Biochemist: The target is an ArsR-family transcriptional regulator from Methanothrix harundinacea, or possibly one domain of it, and the binder is an antibody Fv, numbered sequentially along each chain.

Target: MSDPFRLAILQLLREGELCVCEIMTAFDKPQSSTSHHLSILKRASLVKERKDGKWSRYRLSEGAVIEMMNLARLLTGD

Starting design: VH: QVQLVQSGAEVKKPGASVKVSCKASGYDFIYLAFHWVRQAPGQGLEWIGEFIPINGKENYNEKFKSKATMTVDTSTNTAYMELSSLRSEDTAVYYCASFPLFSPSAGDQYWGQGTLVTVSS VL: DIQMTQSPSSLSASVGDRVTITCSASSSVDLFYWYQQKPGKAPKLLIYDTSSLVSGVPSRFSGSGSGTDYTFTISSLQPEDIATYYCQQDYDSRWTFGQGTKVEIK

Structure prediction before any mutation:
Amino acid sequence: MSDPFRLAILQLLREGELCVCEIMTAFDKPQSSTSHHLSILKRASLVKERKDGKWSRYRLSEGAVIEMMNLARLLTGD
Amino acid sequence: QVQLVQSGAEVKKPGASVKVSCKASGYDFIYLAFHWVRQAPGQGLEWIGEFIPINGKENYNEKFKSKATMTVDTSTNTAYMELSSLRSEDTAVYYCASFPLFSPSAGDQYWGQGTLVTVSS
Amino acid sequence: DIQMTQSPSSLSASVGDRVTITCSASSSVDLFYWYQQKPGKAPKLLIYDTSSLVSGVPSRFSGSGSGTDYTFTISSLQPEDIATYYCQQDYDSRWTFGQGTKVEIK
Repeated sequence: MSDPFRLAILQLLREGELCVCEIMTAFDKPQSSTSHHLSILKRASLVKERKDGKWSRYRLSEGAVIEMMNLARLLTGD
Repeated sequence: QVQLVQSGAEVKKPGASVKVSCKASGYDFIYLAFHWVRQAPGQGLEWIGEFIPINGKENYNEKFKSKATMTVDTSTNTAYMELSSLRSEDTAVYYCASFPLFSPSAGDQYWGQGTLVTVSS
Repeated sequence: DIQMTQSPSSLSASVGDRVTITCSASSSVDLFYWYQQKPGKAPKLLIYDTSSLVSGVPSRFSGSGSGTDYTFTISSLQPEDIATYYCQQDYDSRWTFGQGTKVEIK
């Protein structure tokens, strides 16, 4: 029913660096919404941005790998 | 369900400082993002800034950059905002608002009850 | 800084009326939000990402818009909808609120 979009973005980025266009397409979301969520993840140091012409590319930060392990524990609960 | 409980009302004289607290529960504190918003009597909402506990990053409205200082205490799951050099125009209700970085529900956003700060001579 | 112009500043309507509130930003924004605030209470988020309803918000509330121009609509005004409504934009992690629209029943 509900799916945390920002966590889904991180899970997608496990496969490697993606441009915002590829992330939009994967989730069928507008660019403005997708870019907003990526900016939140960047401010939280969970992704790193690399500018490639007019498009930004995003990859997981080292901290995101550690936090995804912690988040997996939290989401599965006890 | 995140809950935000703020400290009680304060009455201050011009030139003083005040520190407003916002205690969070119901989510892992470091995965929350915090915003501070004020509302002067009979006026609209005014954004003060954002604080992100996981990396300590701060983003201030330029209007408040020399007025407000945002901090957190992760051991007590509490966010703080300190206002310095208070003036009568700083009289307002101060809100903390928060959202989980990884919410299971779309649009999750939580607000404290507000803290009235009155600055009078 | 992005300027937000919210219109009207106040309105009075009958139960069952369609109510429309608009916000214009001085430049394009990332995301757009709508809040309801009742006296003595914190603001309550109704609509996020321009048109998405928060869970539990009645379907009579809707939002639309793009670029610089955004619209909030109550399709059939109810007595419990008496409140002040605010638009809010988020651009590069900065929030800007409109000045608010006070909605009253005739």

How does it sit?

Structural biologist: Mostly against helices. VH F102 lies among the target's L7, L10, L41, L46 and L71, while the backbone of VH P100 and L101 hydrogen-bonds to R6. CDR-H2 covers target R43, A44 and S45, VH Y31 reaches E67, and VL meets H36. All structures and binding effects here are computed, so they may be mistaken.

Biochemist: What does VH D28→K + Y31→T + F102→L do?

Structural biologist: It gives a poorer predicted binder, with no reliable placement. Shrinking Y31, which bonds to target E67, and the well-surrounded F102 may remove too much support, but the mutations can't be separated.

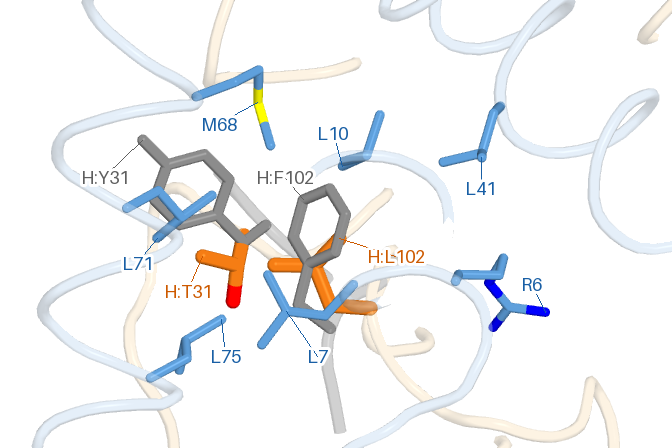
VH F102→L and Y31→T near target R6, L7 and L71, with old side chains gray, new ones orange and target residues blue. These views use one predicted model apiece and draw its polar contacts as dashes; the text goes by what most predictions agree on, which may be fewer bonds.

Biochemist: And VH F102→Q + S103→E with VL D90→Y?

Structural biologist: The modelled interface deteriorates, and the pose is uncertain. Polar glutamine may suit the target's leucines badly, though the mutant also adds a charge near target P4 and bulk beside H36.

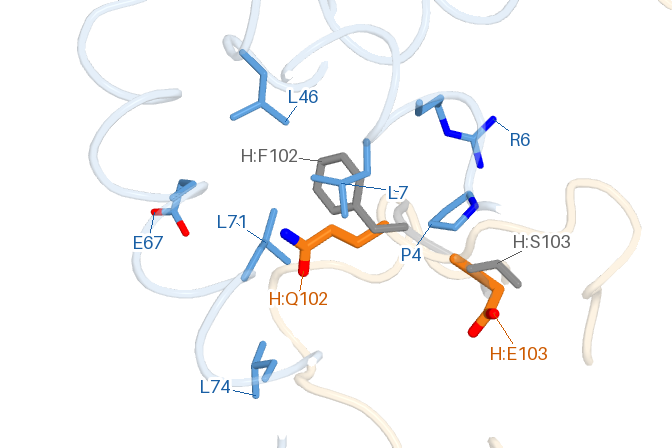
VH F102→Q and S103→E, laid onto the parent's pose, near target P4, R6 and L7.

Biochemist: What about VH I52→Y?

Structural biologist: The modelled interface improves. Tyrosine keeps isoleucine's contact with target R43 and A44 and adds a hydrogen bond to R43. A flat ring probably also suits arginine's long side chain. This becomes the parent sequence.

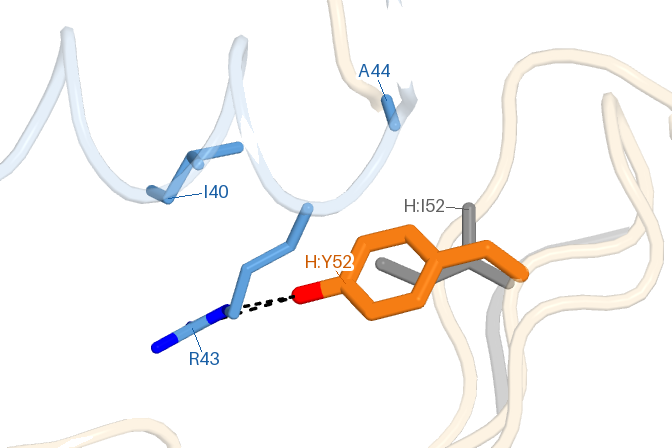
VH I52→Y beside target I40, R43 and A44.

Biochemist: And VL L31→Y?

Structural biologist: It is a better predicted binder, so the tyrosine stays. Leucine touches target S32, S33 and H36; tyrosine rests on S33 and H36, and VH E50 loses its packing against R43. An aromatic ring may suit the histidine, but the contacts alone don't explain the gain.

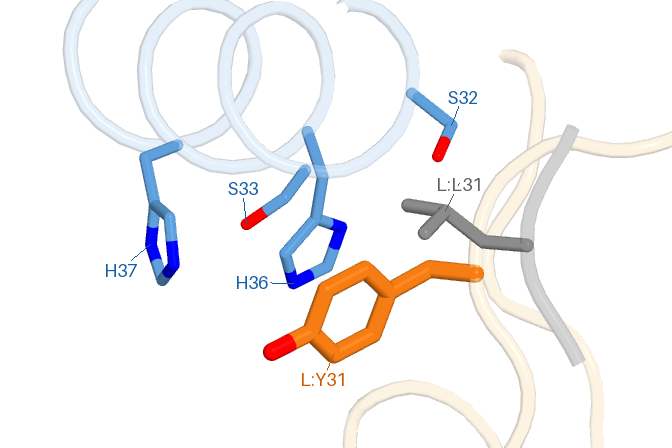
VL L31→Y beside target S32, S33 and H36.

Biochemist: How does VH A33→F fare?

Structural biologist: The modelled interface is about as good as before. Phenylalanine reaches target I40 and A44, where alanine has no steady contact, but VH F99 leaves I40. That looks like an even trade, and the parent sequence stands.

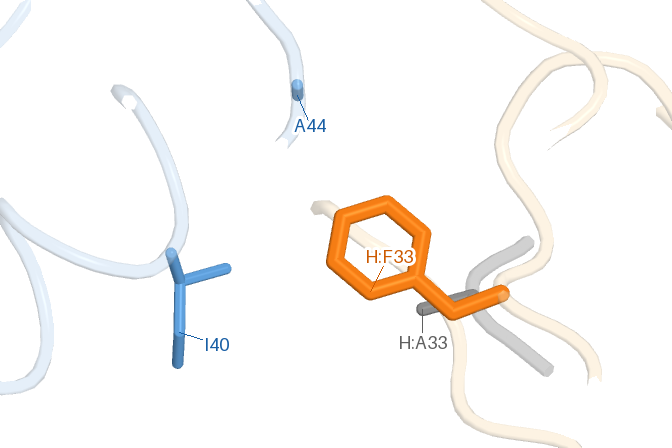
VH A33→F beside target I40 and A44.

Biochemist: What about VH A33→F + F102→V + A106→L with VL S93→G?

Structural biologist: The modelled interface improves greatly, and all four carry forward. VH F33 covers target I40. V102 keeps L7 and L71, trading R6, L10 and L46 for L75, while L106 reaches F5 and H37, which alanine doesn't. VH Y27, D28 and Y31 now meet L74. VL G93 only grazes R43, and VL Y33 and D90 lose polar bonds to H36 and R43. Broader hydrophobic coverage plausibly outweighs those losses, though no single mutation can be credited.

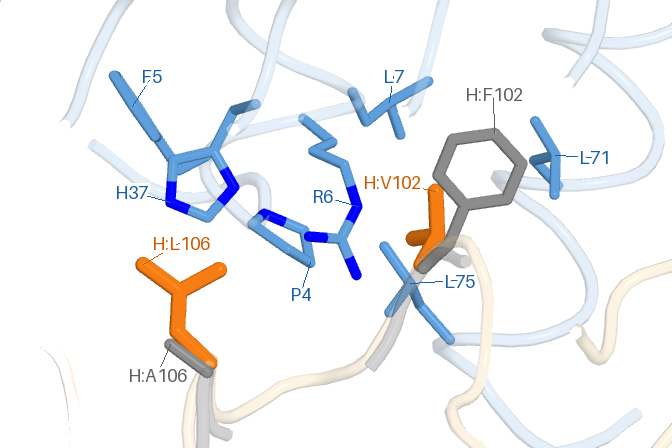
VH F102→V and A106→L near target F5, L7, H37, L71 and L75.

Biochemist: And VH D28→T + Y52→F + E58→T?

Structural biologist: This is a better predicted binder and the new parent sequence. T28 still touches target L74, perhaps more comfortably without a charge. F52 still lies against R43 and A44, so tyrosine's hydrogen bond seems dispensable. Position 58 has no steady contact either way, and VL D92 loses a salt bridge to R43. The contacts leave the gain unexplained.

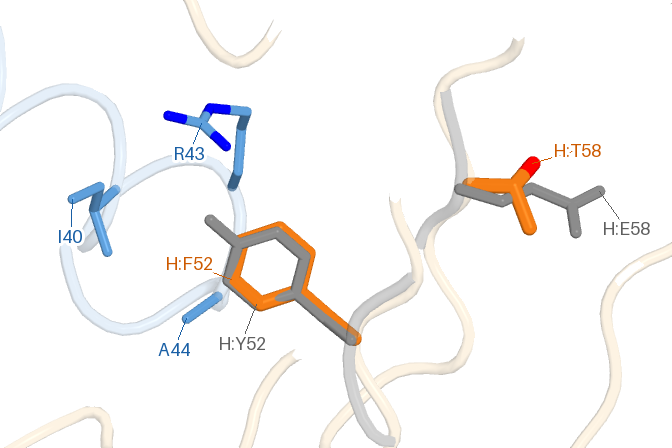
VH Y52→F and E58→T, with target I40, R43 and A44.

Biochemist: What happens with VH F33→Y + V102→I and VL D49→Y?

Structural biologist: The modelled interface deteriorates. VH Y33 still covers target I40, and I102 adds R6, but P104 leaves L75. VL Y49 swaps a hydrogen bond to S33 for one to H37 and leans on H36. The larger side chains may disturb the fit despite their new contacts.

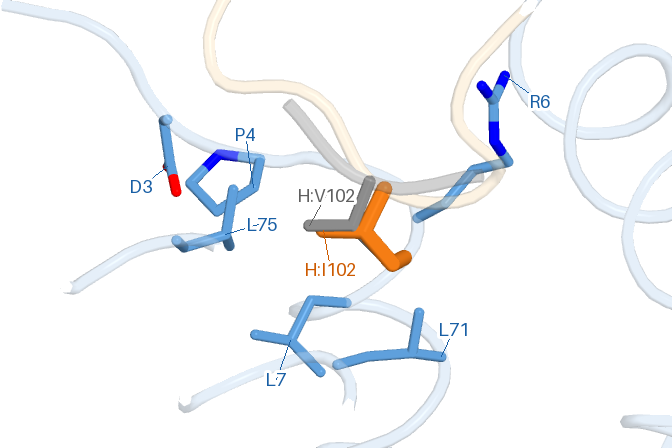
VH V102→I near target R6, L7, L71 and L75.

Biochemist: And VH Y31→I + L101→A + L106→I with VL Y31→N?

Structural biologist: It is a far poorer predicted binder, and the pose moves. VH Y31 bonds to target E67 and N70 and lies against L71 and L74, whereas isoleucine just brushes E67. A101 gives up A44, I106 loses F5 and H37, and VL N31 keeps only H36. Thinning several contact areas together is the likely cost.

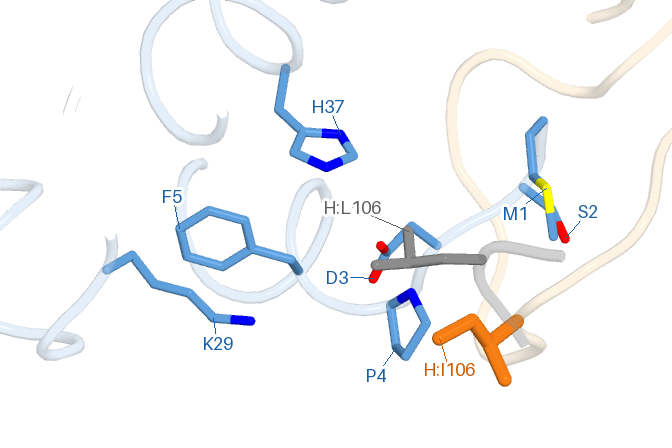
VH L106→I near target D3, P4, F5 and H37.

Biochemist: What about VH F52→I + V102→F with VL G93→E?

Structural biologist: The result is a poorer predicted binder. VH I52 loses target A44, and VL E93 touches R43 without a salt bridge. VH F102 reaches L10 and L46 again, but the pose shifts: Y27 and T28 leave L74, and Y31 loses its bond to N70. Filling the leucine patch more deeply may come at CDR-H1's expense.

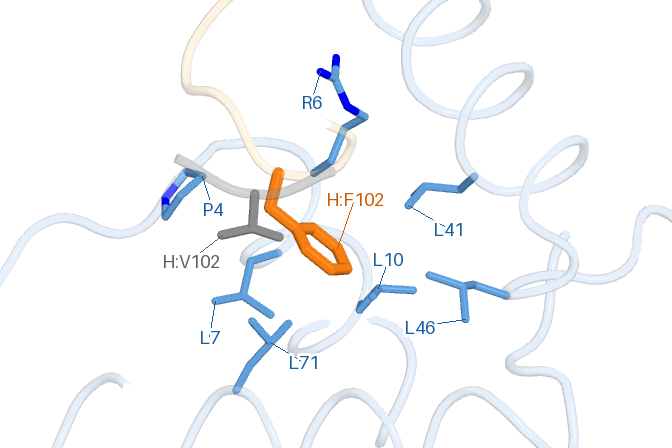
VH V102→F among target L7, L10, L46 and L71.

Biochemist: And VH F52→W + K57→R + S103→Q + S105→D?

Structural biologist: Here the modelled interface deteriorates. W52 adds target I40, but R57 puts its positive charge close to R43, which may repel it. Q103 and D105 offer almost no contact, like the serines they replace, and L106 loses D3.

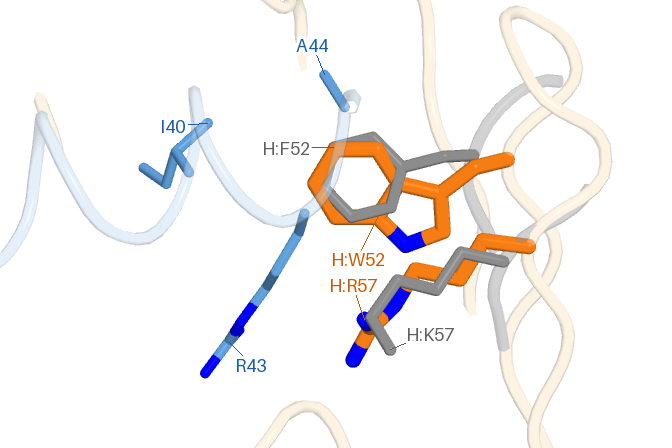
VH F52→W and K57→R beside target I40, R43 and A44.

Biochemist: What does VH I54→Y do?

Structural biologist: Predicted binding is essentially unchanged. Tyrosine leaves target A44 and hydrogen-bonds to E67, while VH Y31 stops packing against E67 and F52 leaves R43. Contacts seem merely redistributed, and the parent sequence stays.

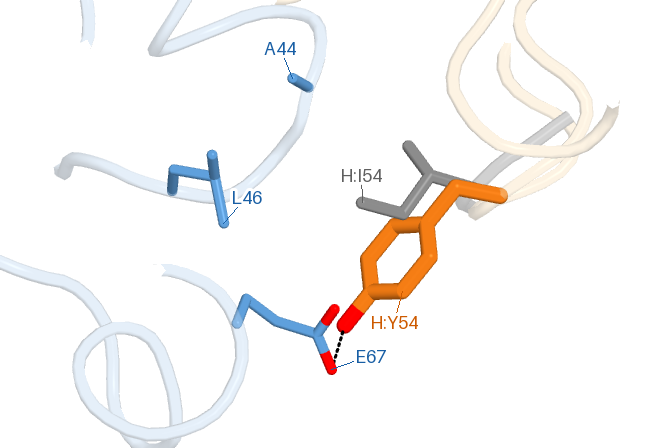
VH I54→Y near target A44, L46 and E67.

Biochemist: And VH N55→D?

Structural biologist: The modelled interface holds level, so asparagine remains. It hydrogen-bonds to target S45 and the R43 backbone; aspartate keeps the S45 bond and uses the S45 backbone instead. Their similar shape probably lets either serve.

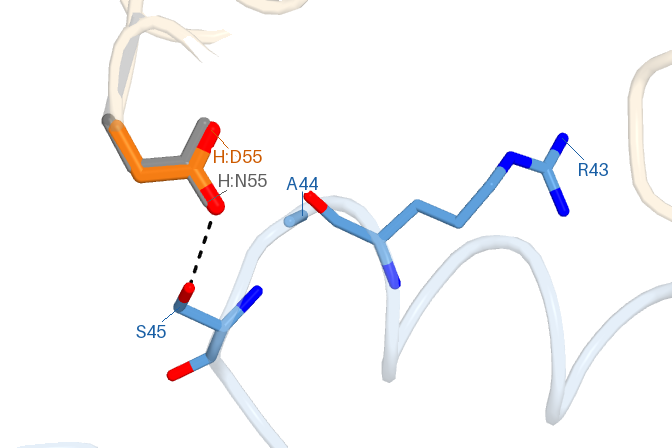
VH N55→D beside target R43, A44 and S45.

Biochemist: What about VH F52→V + L106→P with VL Y31→N + Y33→E?

Structural biologist: It is a comparable predicted binder and isn't adopted. VH V52 only skims target R43 and A44, P106 touches just S2, VL N31 keeps only H36, and VL E33 loses a faint contact there. Meanwhile VH F33, F99 and L101 pick up A44, I40 and L46, which may compensate. Neither ring, at VH 52 or VL 31, appears indispensable.

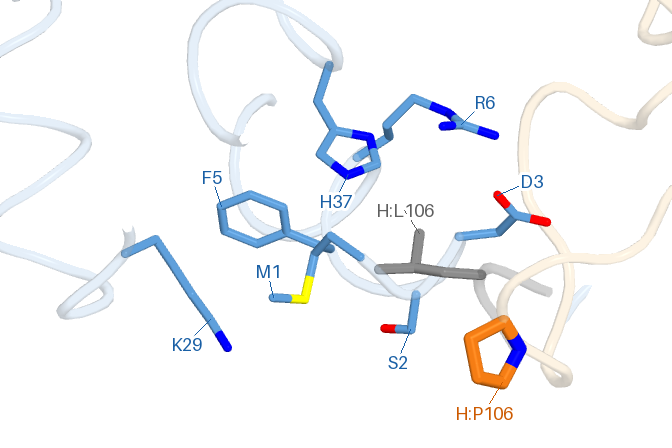
VH L106→P near target S2, D3, F5 and H37.

Biochemist: And VH N55→T?

Structural biologist: The modelled interface deteriorates sharply. Threonine bonds to the target's A44 backbone in place of R43 and S45. The pose shifts, parting VH Y31 from E67 and Y27 from L74. A short, branched side chain apparently can't hold the S45 loop as asparagine or aspartate does.

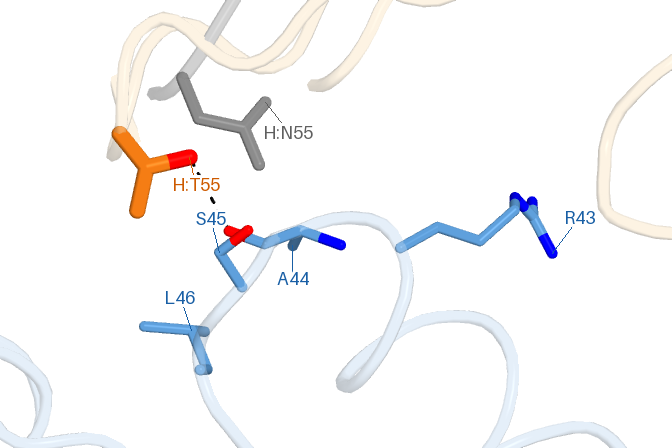
VH N55→T beside target R43, A44 and S45.

Biochemist: How about VH F52→D + N55→D + S103→G?

Structural biologist: That mutant is a much poorer predicted binder, with no dependable pose. D55 is tolerated alone, so suspicion falls on a charge replacing the ring against target R43 and A44, on neighbouring acids, or on glycine loosening CDR-H3.

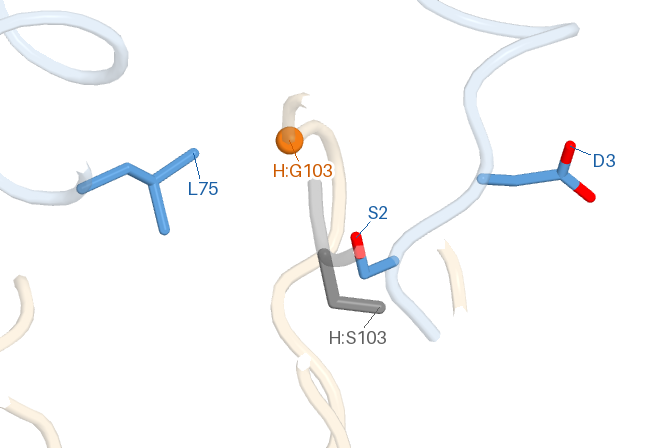
VH S103→G near target S2, D3 and L75.

Biochemist: And VH L106→D?

Structural biologist: Predicted binding stays about the same. Aspartate gives up leucine's contact with target D3 and F5 but hydrogen-bonds to H37, apparently a fair exchange. The parent sequence keeps leucine.

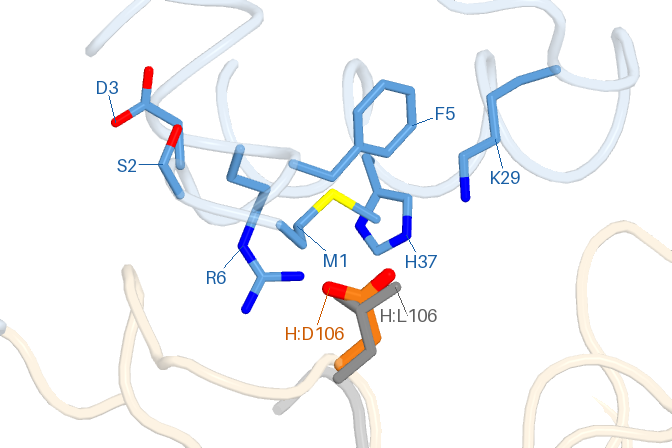
VH L106→D near target D3, F5 and H37.

Biochemist: Which design comes out best?

Structural biologist: The one carrying VH D28→T + A33→F + I52→F + E58→T + F102→V + A106→L and VL L31→Y + S93→G. It is a far better predicted binder than the start, with a confidently modelled interface.

Final design: VH: QVQLVQSGAEVKKPGASVKVSCKASGYTFIYLFFHWVRQAPGQGLEWIGEFFPINGKTNYNEKFKSKATMTVDTSTNTAYMELSSLRSEDTAVYYCASFPLVSPSLGDQYWGQGTLVTVSS VL: DIQMTQSPSSLSASVGDRVTITCSASSSVDYFYWYQQKPGKAPKLLIYDTSSLVSGVPSRFSGSGSGTDYTFTISSLQPEDIATYYCQQDYDGRWTFGQGTKVEIK

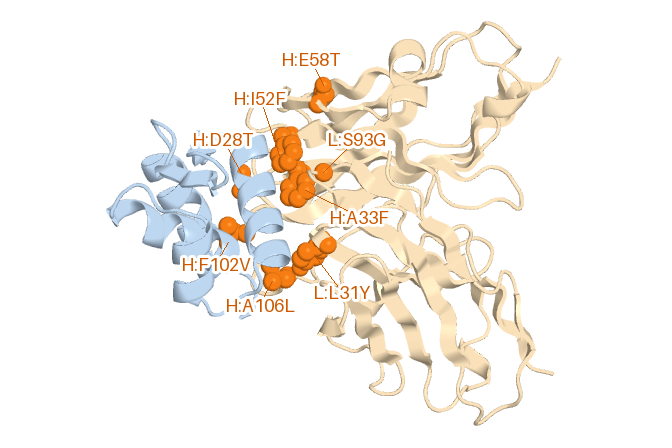
The final complex, target pale blue and binder pale orange, with side chains that differ from the start as orange spheres.

Biochemist: So what does this target want?

Structural biologist: The predictions favor broad hydrophobic coverage held by well-placed polar bonds. VH V102 covers target L7, L71 and L75, beside backbone bonds to R6, and VH F33 covers I40. VH Y31 spans E67, N70, L71 and L74. Support for those side chains comes from combined mutations.

Single mutations favor tyrosine at VL 31 against target H36, a ring at VH 52 against R43 and A44, and asparagine or aspartate at VH 55 for S45. VH E50 supplies a salt bridge to R43. VH 54 accepts isoleucine or tyrosine, and VH 106 leucine or aspartate.

The clearest thing to avoid is threonine at VH 55. Less certainly, the predictions disfavor shrinking VH Y31, a larger or polar residue at VH 102, an acid at VH 52, and arginine close to target R43.